The target is a YlbF family regulator from Porcincola intestinalis.

Target sequence: MQSDKEVQKYTDALLGAIKDSQAYTDYAEAREEILKYPDRKQKADQFRRENYIARNYSGDEAAGMREKLYRQRQQLRLDPVADRYLNAELVLCRLLKNSALQILNVAELDLSGMDDIL

Starting minibinder sequence: LSEADLIDAADMMKIVLKAVKKLNKALKKAKKEGDKDAEKEMIKIAKKAAKEIRKIGEENGGPLNEAGKEAITVLKYYLYFNLAELQQINQ

A model of the two together, with the target as the first chain:
């Protein structure tokens, strides 16, 4: 059996591996580049925020907003710095989510009380 | 997975991360000062986040997609962890 210090050692190794990954490196480079262009970063961030907000609408209103957001995303594809930033963020988020879920699931804790609440 | 699916998954995970920060803050306050309402506050934080996640993951009133199930699962773990620590403090 390994001590809690050994668990921390391998956790640190995992964090290092994540930081050395292609997903992390691609995101870090894309973010560093877009920070040189604050207006272009603002447009990309505004798209993400407005896309999230659109989820609060339904019916014809939601369809109109999604069509507008679709066109905004296509305009951002013409900006290689913004497009790279948006795509790299999504890839990194997927890596982090999958890693976190595997760690959380390792002990198969009984969450039945939480199922009743959430 | 489509780009829209990836965007939704990322947005749901951001909701989880924001909720986790609020849960941690509530726990820190309870450790410092005691807080009789900390359990209710933690449950309220998690319920609000779950509602936001379902709005994204149940597109057009359909069943919760896999990314949404995963986000809810992460939220359940963090609520469980924070409630367990809170219970230990109150002993």
């Amino acid at each position: 059996m390994q001590s809690d210090k050994e668990v921390q050692k391998y956790t640190d190794a995992l964090l290092g591996a994540i930081k050395d990954s292609q997903a992390y490196t691609d995101y870090a480079e894309a973010r560093e580049e877009i920070l040189k262009y604050p207006d272009r970063k603002q447009k990309a961030d505004q798209f993400r925020r407005e896309n999230y907000i659109a989820r609060n609408y339904s019916g014809d209103e939601a369809a109109g907003m999604r069509e507008k957001l679709y066109r905004q995303r296509q305009q951002l594809r013409l900006d290689p710095v913004a497009d790279r930033y948006l795509n790299a963020e999504l890839v990194l988020c997927r890596l982090l989510k999958n890693s976190a879920l595997q760690i959380l699931n390792v002990a198969e804790l009984d969450l039945s009380g939480m199922d009743d609440i959430l | 997975l489509s780009e829209a699916d990836l965007i939704d998954a990322a947005d749901m995970m951001k909701i989880v991360l924001k909720a986790v920060k609020k849960l941690n803050k509530a726990l820190k306050k309870a450790k410092k000062e005691g807080d009789k309402d900390a359990e209710k506050e933690m449950i309220k934080i998690a319920k609000k986040a779950a509602k936001e996640i379902r709005k994204i993951g149940e597109e057009n009133g359909g069943p919760l997609n896999e990314a949404g199930k995963e986000a809810i699962t992460v939220l359940k773990y963090y609520l469980y962890f924070n409630l367990a620590e809170l219970q230990q403090i109150n002993q």

All structures and effects on binding described here came from a prediction model, and none was measured in a laboratory.

The first variant, A10Q + M13W + K55R + Y78H, was predicted to strengthen binding and became the current lead. In binder helix 1, A10 had reached only the target's C93, whereas glutamine also lay against E89 and L90 and hydrogen-bonded to R48. W13 kept methionine's contact with target K97 and spread its ring over C93 and A100. In helix 2, the new arginine hydrogen-bonded to target N56, while in helix 3, H78 largely gave up tyrosine's contact with target L104. The gains plausibly outweighed that loss, though no single mutation could be credited.

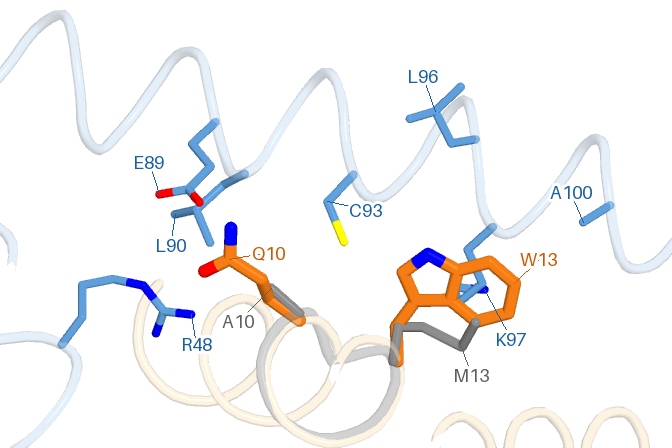
A10Q and M13W near target R48, E89, C93 and K97, with old side chains in gray, new ones in orange and target residues in blue. Each close-up shows one of several predicted models, with close polar atoms joined by dashes; the text counts only contacts that most of the models share.

With E3T + D11W + A46M + E52L, the modelled interface deteriorated sharply, and the binder could not be placed with confidence. In the lead, E3 formed salt bridges with target R73 and R77, and D11 with target R48 and R55. Stripping both carboxylates from this arginine-rich surface was a likely cause, although methionine might also have crowded target L118.

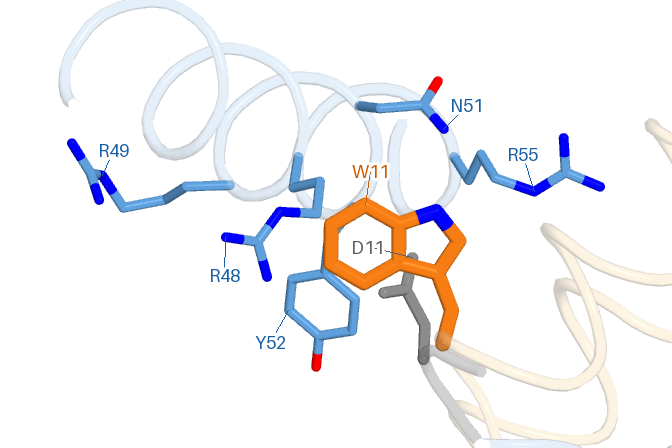
D11W beside target R48, Y52 and R55.

L6I + A50D was expected to be a much weaker binder. Isoleucine kept leucine's contact with target L90. In helix 2, however, D50 pressed a charge against the greasy target L118, which lost its contacts with binder A46 and L75 and its backbone hydrogen bond to binder R54. That disturbance made the aspartate the stronger suspect.

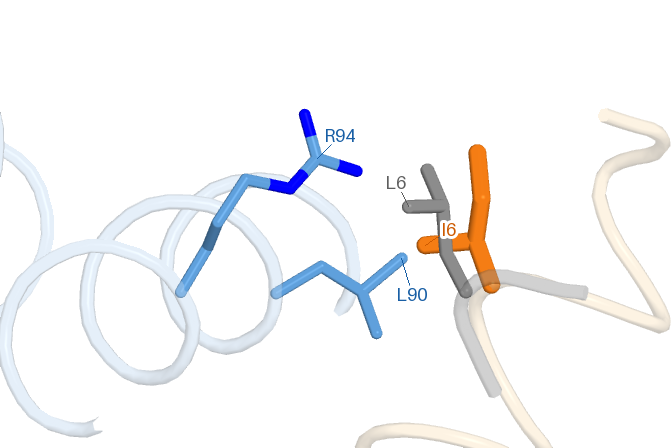
L6I beside target L90 and R94.

Q10P + Y77V was predicted to weaken binding severely, leaving no reliable model of the complex. Y77, in helix 3, had nestled among target L104, N105, L109 and L111, hydrogen-bonding to N105 and the L104 backbone. Valine offers neither that reach nor a hydroxyl. Proline, meanwhile, removed the group that bonded to target R48 and may have distorted helix 1.

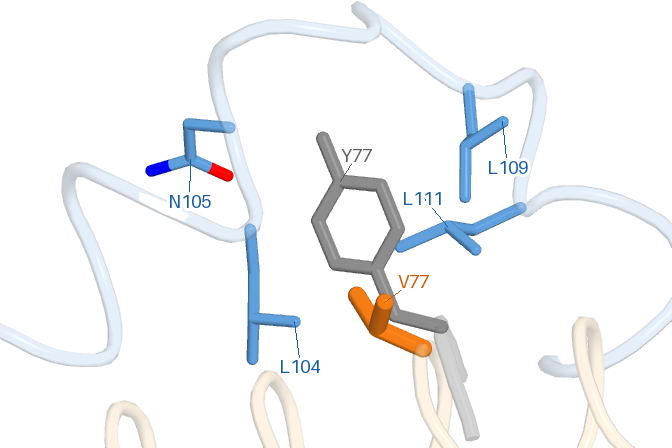
Y77V among target L104, N105, L109 and L111.

Next came E3W + K47F, which was inferior by the computed score. W3 lay against target F47, R73 and L90 and hydrogen-bonded to N87, but sacrificed the salt bridges to R73 and R77. F47 in binder helix 2 only grazed target I117, where lysine had rested, and binder L79 and L83 lost contact with I117 and M114, respectively. The added aromatic surface apparently did not repay these losses.

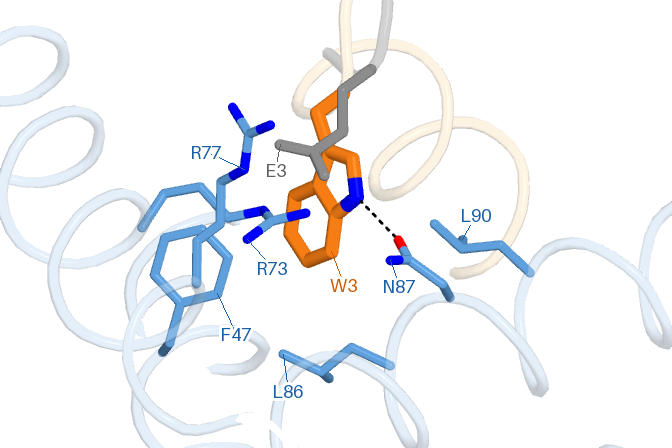
E3W near target F47, R73, R77 and N87.

D11W + Y77L was expected to reduce affinity drastically, and the binder's position became uncertain. Leucine suits the target leucines around binder position 77 but cannot reproduce tyrosine's hydrogen bonds. Tryptophan again removed D11's salt bridges to target R48 and R55, so either mutation could have been responsible.

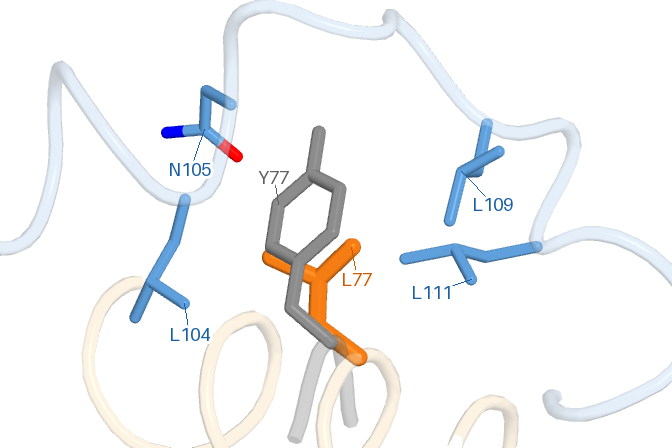
Y77L facing target L104, N105, L109 and L111.

E3I + Y77M likewise scored far below the lead, with no dependable predicted arrangement of the two chains. Isoleucine could not pair with target R73 and R77, and flexible methionine lacked tyrosine's ring and hydroxyl. Hydrophobic character alone seemed insufficient for at least one of these sites.

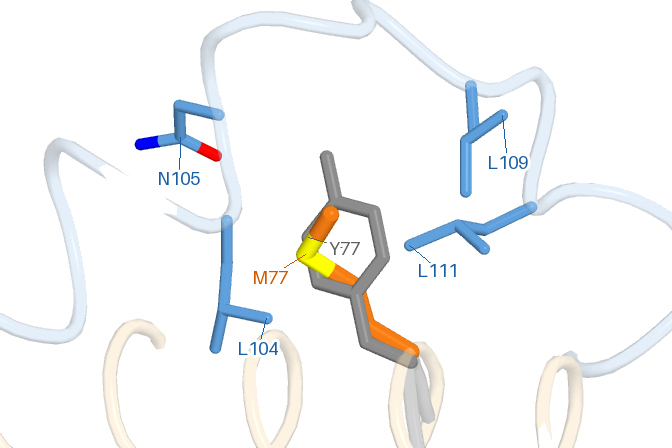
Y77M alongside target L104, N105, L109 and L111.

For E3W + Q10R + E59D + L83W, the prediction was weaker binding. W3 made broad contact with the target, including F47, L86 and N87, again at the cost of its salt bridges. R10 paired with target E89 but brought positive charge near R48, and binder K14 lost its own bridge to E89. D59, in a binder loop, gained a bridge to target R55, while W83 abandoned leucine's contact with target M114. The new ion pairs seemed not to cover what had been given up.

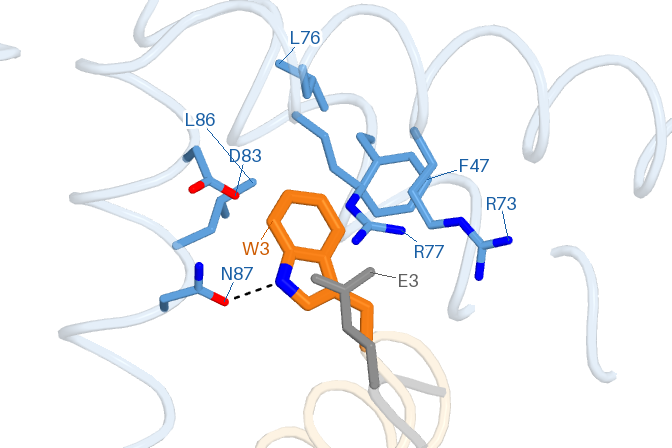
E3W surrounded by target F47, R73, R77, L86 and N87.

The modelled interface deteriorated greatly with E3Q + I7V + R55G + F81Y, to the point that no binding mode could be trusted. Glutamine neutralized E3, valine shortened a side chain touching target F47 and L90, and glycine erased the bond to target N56 while possibly loosening helix 2. Tyrosine added a hydroxyl where F81 had met target L104 and L109. These effects could not be separated.

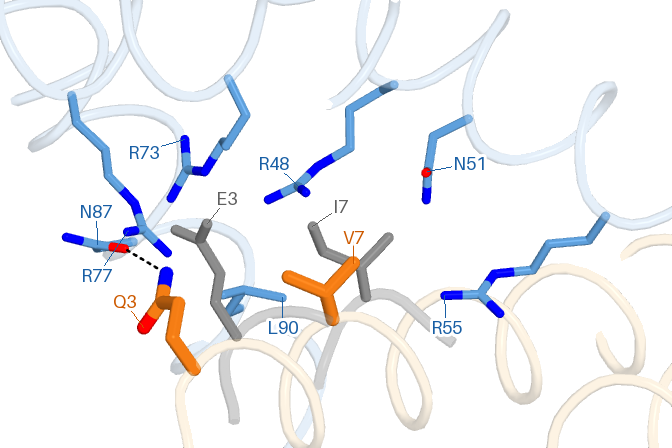
E3Q and I7V near target R48, R73, R77 and L90.

E39K + Y80K was expected to enhance affinity and took over as the current lead. Y80, in helix 3, had leaned on target L111 and M114. Lysine kept the M114 contact and hydrogen-bonded to the backbone of D110 in a target loop, while binder K76 picked up L111. A long chain with a charged tip plausibly suited this mix of greasy side chains and exposed backbone. Position 39 had no lasting target contact before or after, though an indirect contribution remained possible.

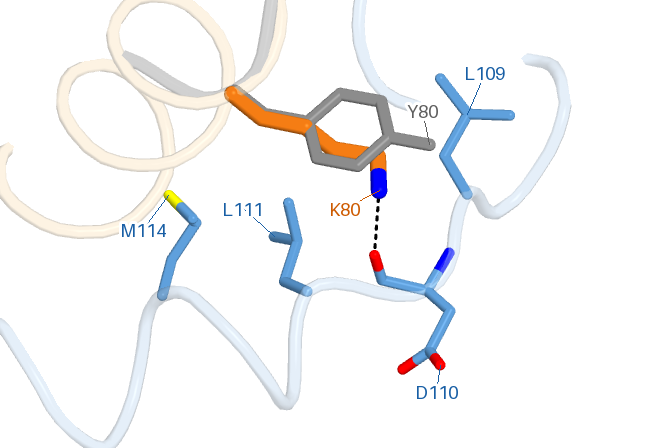
Y80K beside target L109, D110, L111 and M114.

Q10E + F81Y left predicted binding essentially unchanged, and the lead was kept. E10 turned the hydrogen bond with target R48 into a salt bridge but also sat near the negative E89, so attraction and repulsion may have cancelled. Y81 drifted off target L104 and L109, and binder Y77 lost its bond to N105. Those losses were either cheap or offset elsewhere.

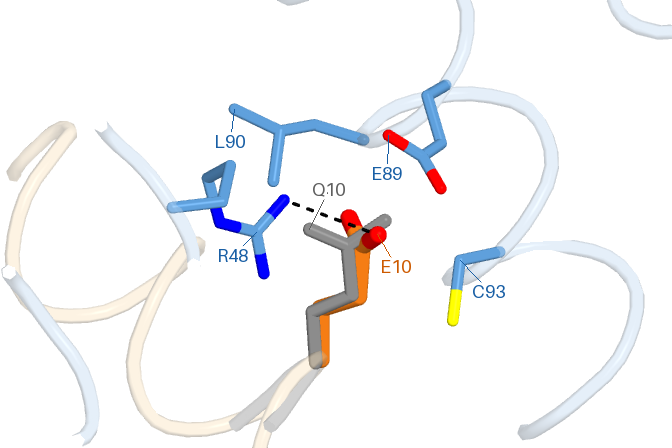
Q10E among target R48, E89, L90 and C93.

W13R + Y77S + H78Q + K80F was predicted to weaken binding dramatically, and the model found no convincing placement. Arginine put a positive charge where tryptophan had covered target K97, serine was probably too short to span L104, N105 and L111, and phenylalanine could not donate lysine's bond to D110. H78 had hardly engaged the target, making it the least obvious contributor.

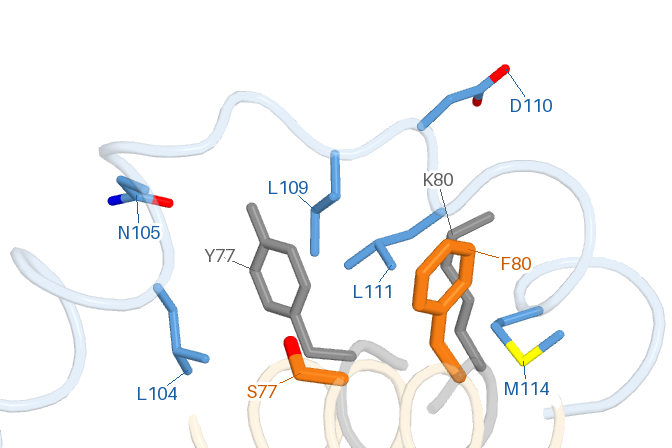
Y77S and K80F near target L104, N105, D110 and M114.

With I7Y + E59N, the modelled interface improved, and this variant became the current lead. Y7 in helix 1 retained isoleucine's contacts with target F47 and L90, extended to R48 and R73, and hydrogen-bonded to R73. Tyrosine fits such a site chemically, offering a ring to the hydrophobic residues and a hydroxyl to arginine. N59 hydrogen-bonded to target R55, which the lead's glutamate had not held consistently, so both mutations may have helped.

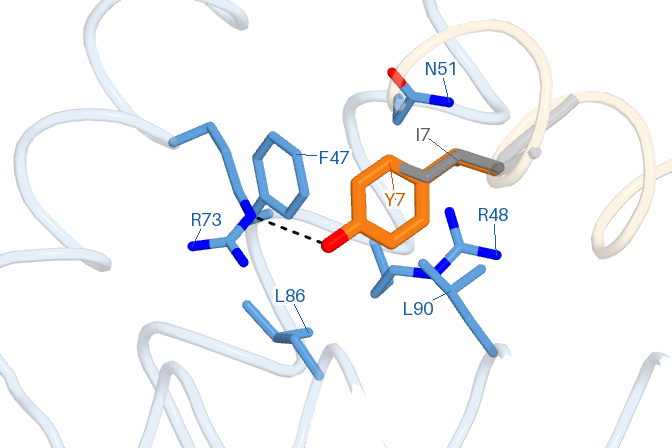
I7Y amid target F47, R48, R73 and L90.

K14R + A46Y was expected to be a weaker binder. Arginine behaved like lysine, bridging to target E89 while lying near the positive R48. Y46 still touched target L118, but binder L75 and K76 no longer did, and K76 also lost some contact with D115. The larger ring may have pushed the target's tail away from helix 3.

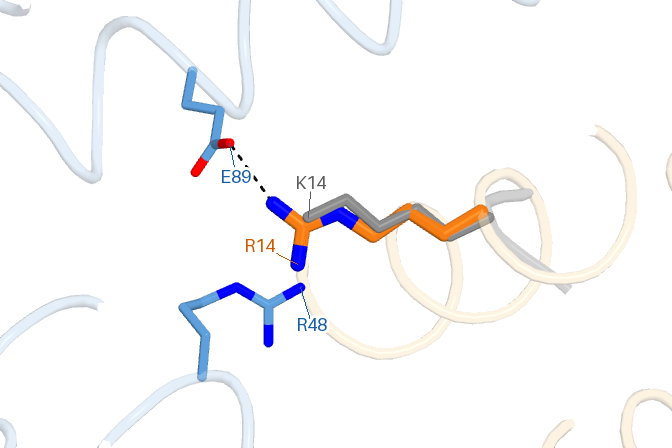
K14R beside target R48 and E89.

Q10A + K80Y, which restored two starting residues, was predicted to reduce affinity. Alanine touched only target C93, giving up E89, L90 and the hydrogen bond to R48. Tyrosine regained target L111 but lost the bond to the D110 backbone, and binder R55 let go of target N56. This supported the value of Q10 and K80 as a pair.

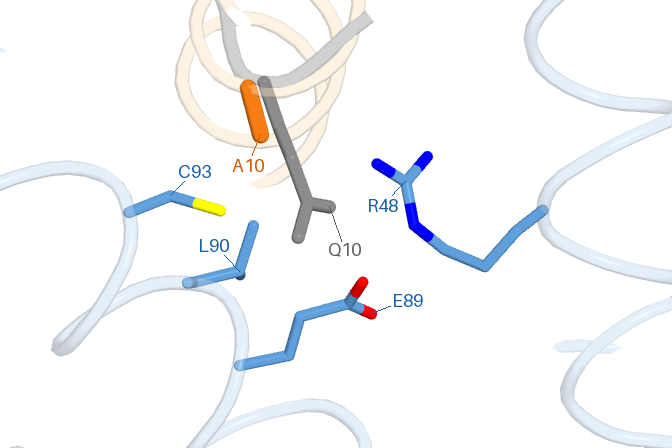
Q10A facing target R48, E89, L90 and C93.

Q10A + R55E was also inferior by the computed score. Alanine merely brushed target R48 and L90, and binder E55 no longer held target N56. Each mutation removed a hydrogen bond, so the result fitted a role for Q10 without isolating it.

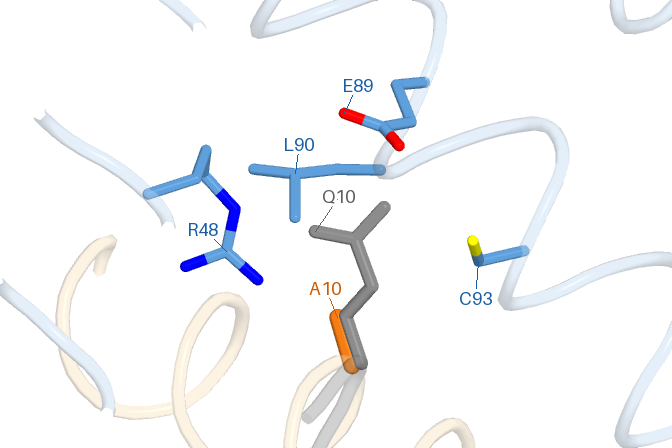
Q10A near target R48, E89, L90 and C93.

Y77E + K80E was expected to reduce affinity steeply. E77 still touched target L104 and L111 but lost N105, leaving a charge among leucines. E80 stayed against M114 but could not donate a hydrogen bond to the D110 backbone. Both acids were probably unwelcome near the target's own D110 and D115, and new contacts with L101 and L118 did not compensate.

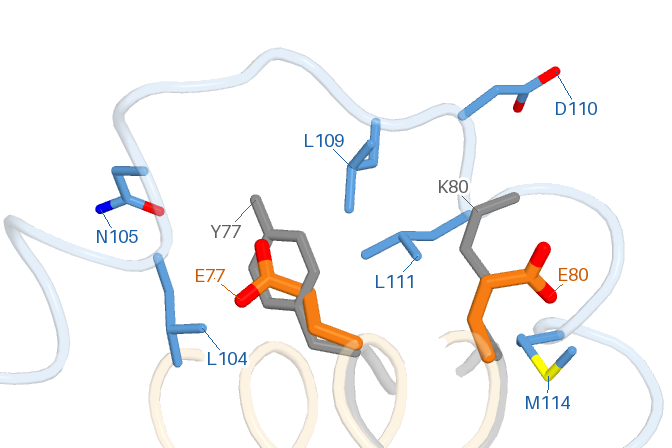
Y77E and K80E near target L104, N105, D110 and L111.

For D8N + E70D + K76E + F81Y, much weaker binding was predicted. N8 reduced a salt bridge with target R55 to a hydrogen bond, and binder N59 lost its bond to that arginine. D70 preserved the contacts with target K97 and L101, while Y81 kept L109 but lost L104. E76 replaced a salt bridge to target D115 with repulsion, making it the leading suspect, particularly as F81Y had appeared in a variant that matched its lead.

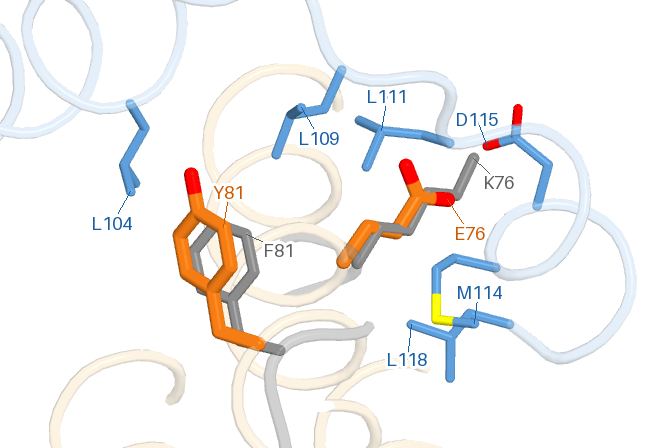
K76E and F81Y near target L104, L109, D115 and L118.

The modelled interface deteriorated with E70R + L83M. Arginine kept glutamate's contact with target L101 but forfeited its salt bridge to K97, and methionine only skimmed target M114, where leucine had sat firmly. Both changes in helix 3 could have contributed. Binder Y7 also lost some contact with target R73, for no evident local reason.

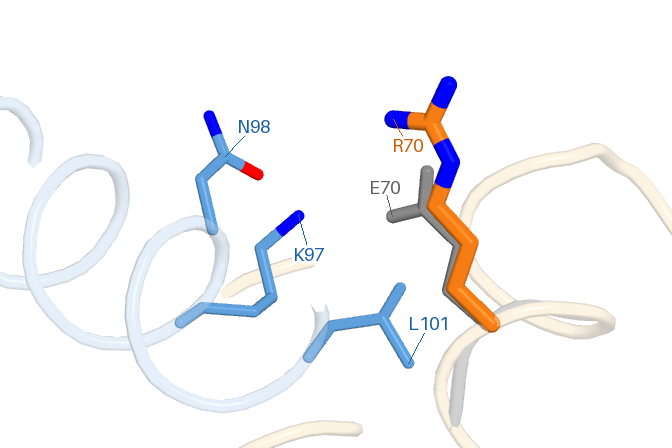
E70R beside target K97, N98 and L101.

The best design overall was the lead established by I7Y + E59N, which also carried A10Q + M13W + E39K + K55R + Y78H + Y80K. It was expected to be a much stronger binder than the starting design, and its interface was modelled with confidence.

Final sequence: LSEADLYDAQDMWKIVLKAVKKLNKALKKAKKEGDKDAKKEMIKIAKKAAKEIRRIGENNGGPLNEAGKEAITVLKYHLKFNLAELQQINQ

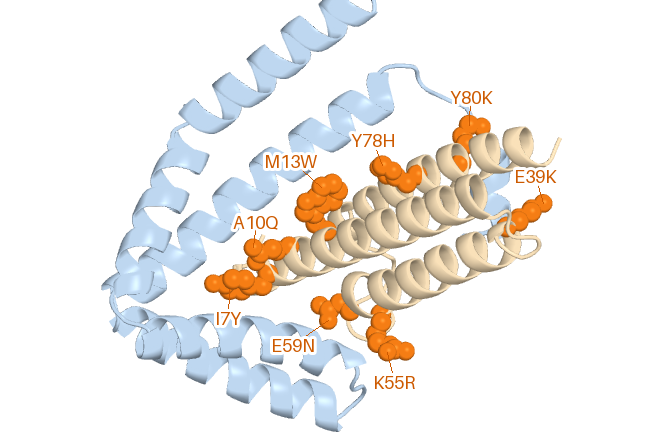
The final complex, with the target in pale blue, the binder in pale orange and side chains that differ from the start as orange spheres.

Although mutations were always assessed in groups, the predictions favored a consistent pattern. Helix 1 did best with acids at binder positions 3, 8 and 11, facing the target's arginines R73, R77, R55 and R48. The favored designs also had tyrosine at 7 to join the F47 and L90 patch to R73, glutamine at 10 between the opposite charges of R48 and E89 (with glutamate a possible alternative), and tryptophan at 13 over C93, K97 and A100. Binder R55 and N59 added hydrogen bonds to target N56 and R55, respectively.

On helix 3, the predictions favored an acid at 70 for target K97, lysines at 76 and 80 for target D115 and the D110 backbone, and hydrophobic residues at 75, 79 and 83 against target M114 and L118. Above all, they favored keeping Y77, whose ring and hydroxyl matched the target's leucines and N105, since every variant that replaced it fared far worse. The changes to avoid were trading salt bridges for hydrophobic bulk, placing acids at 76, 77 or 80, and swapping the small alanines at 46 and 50 for large or charged residues beside the target's L118.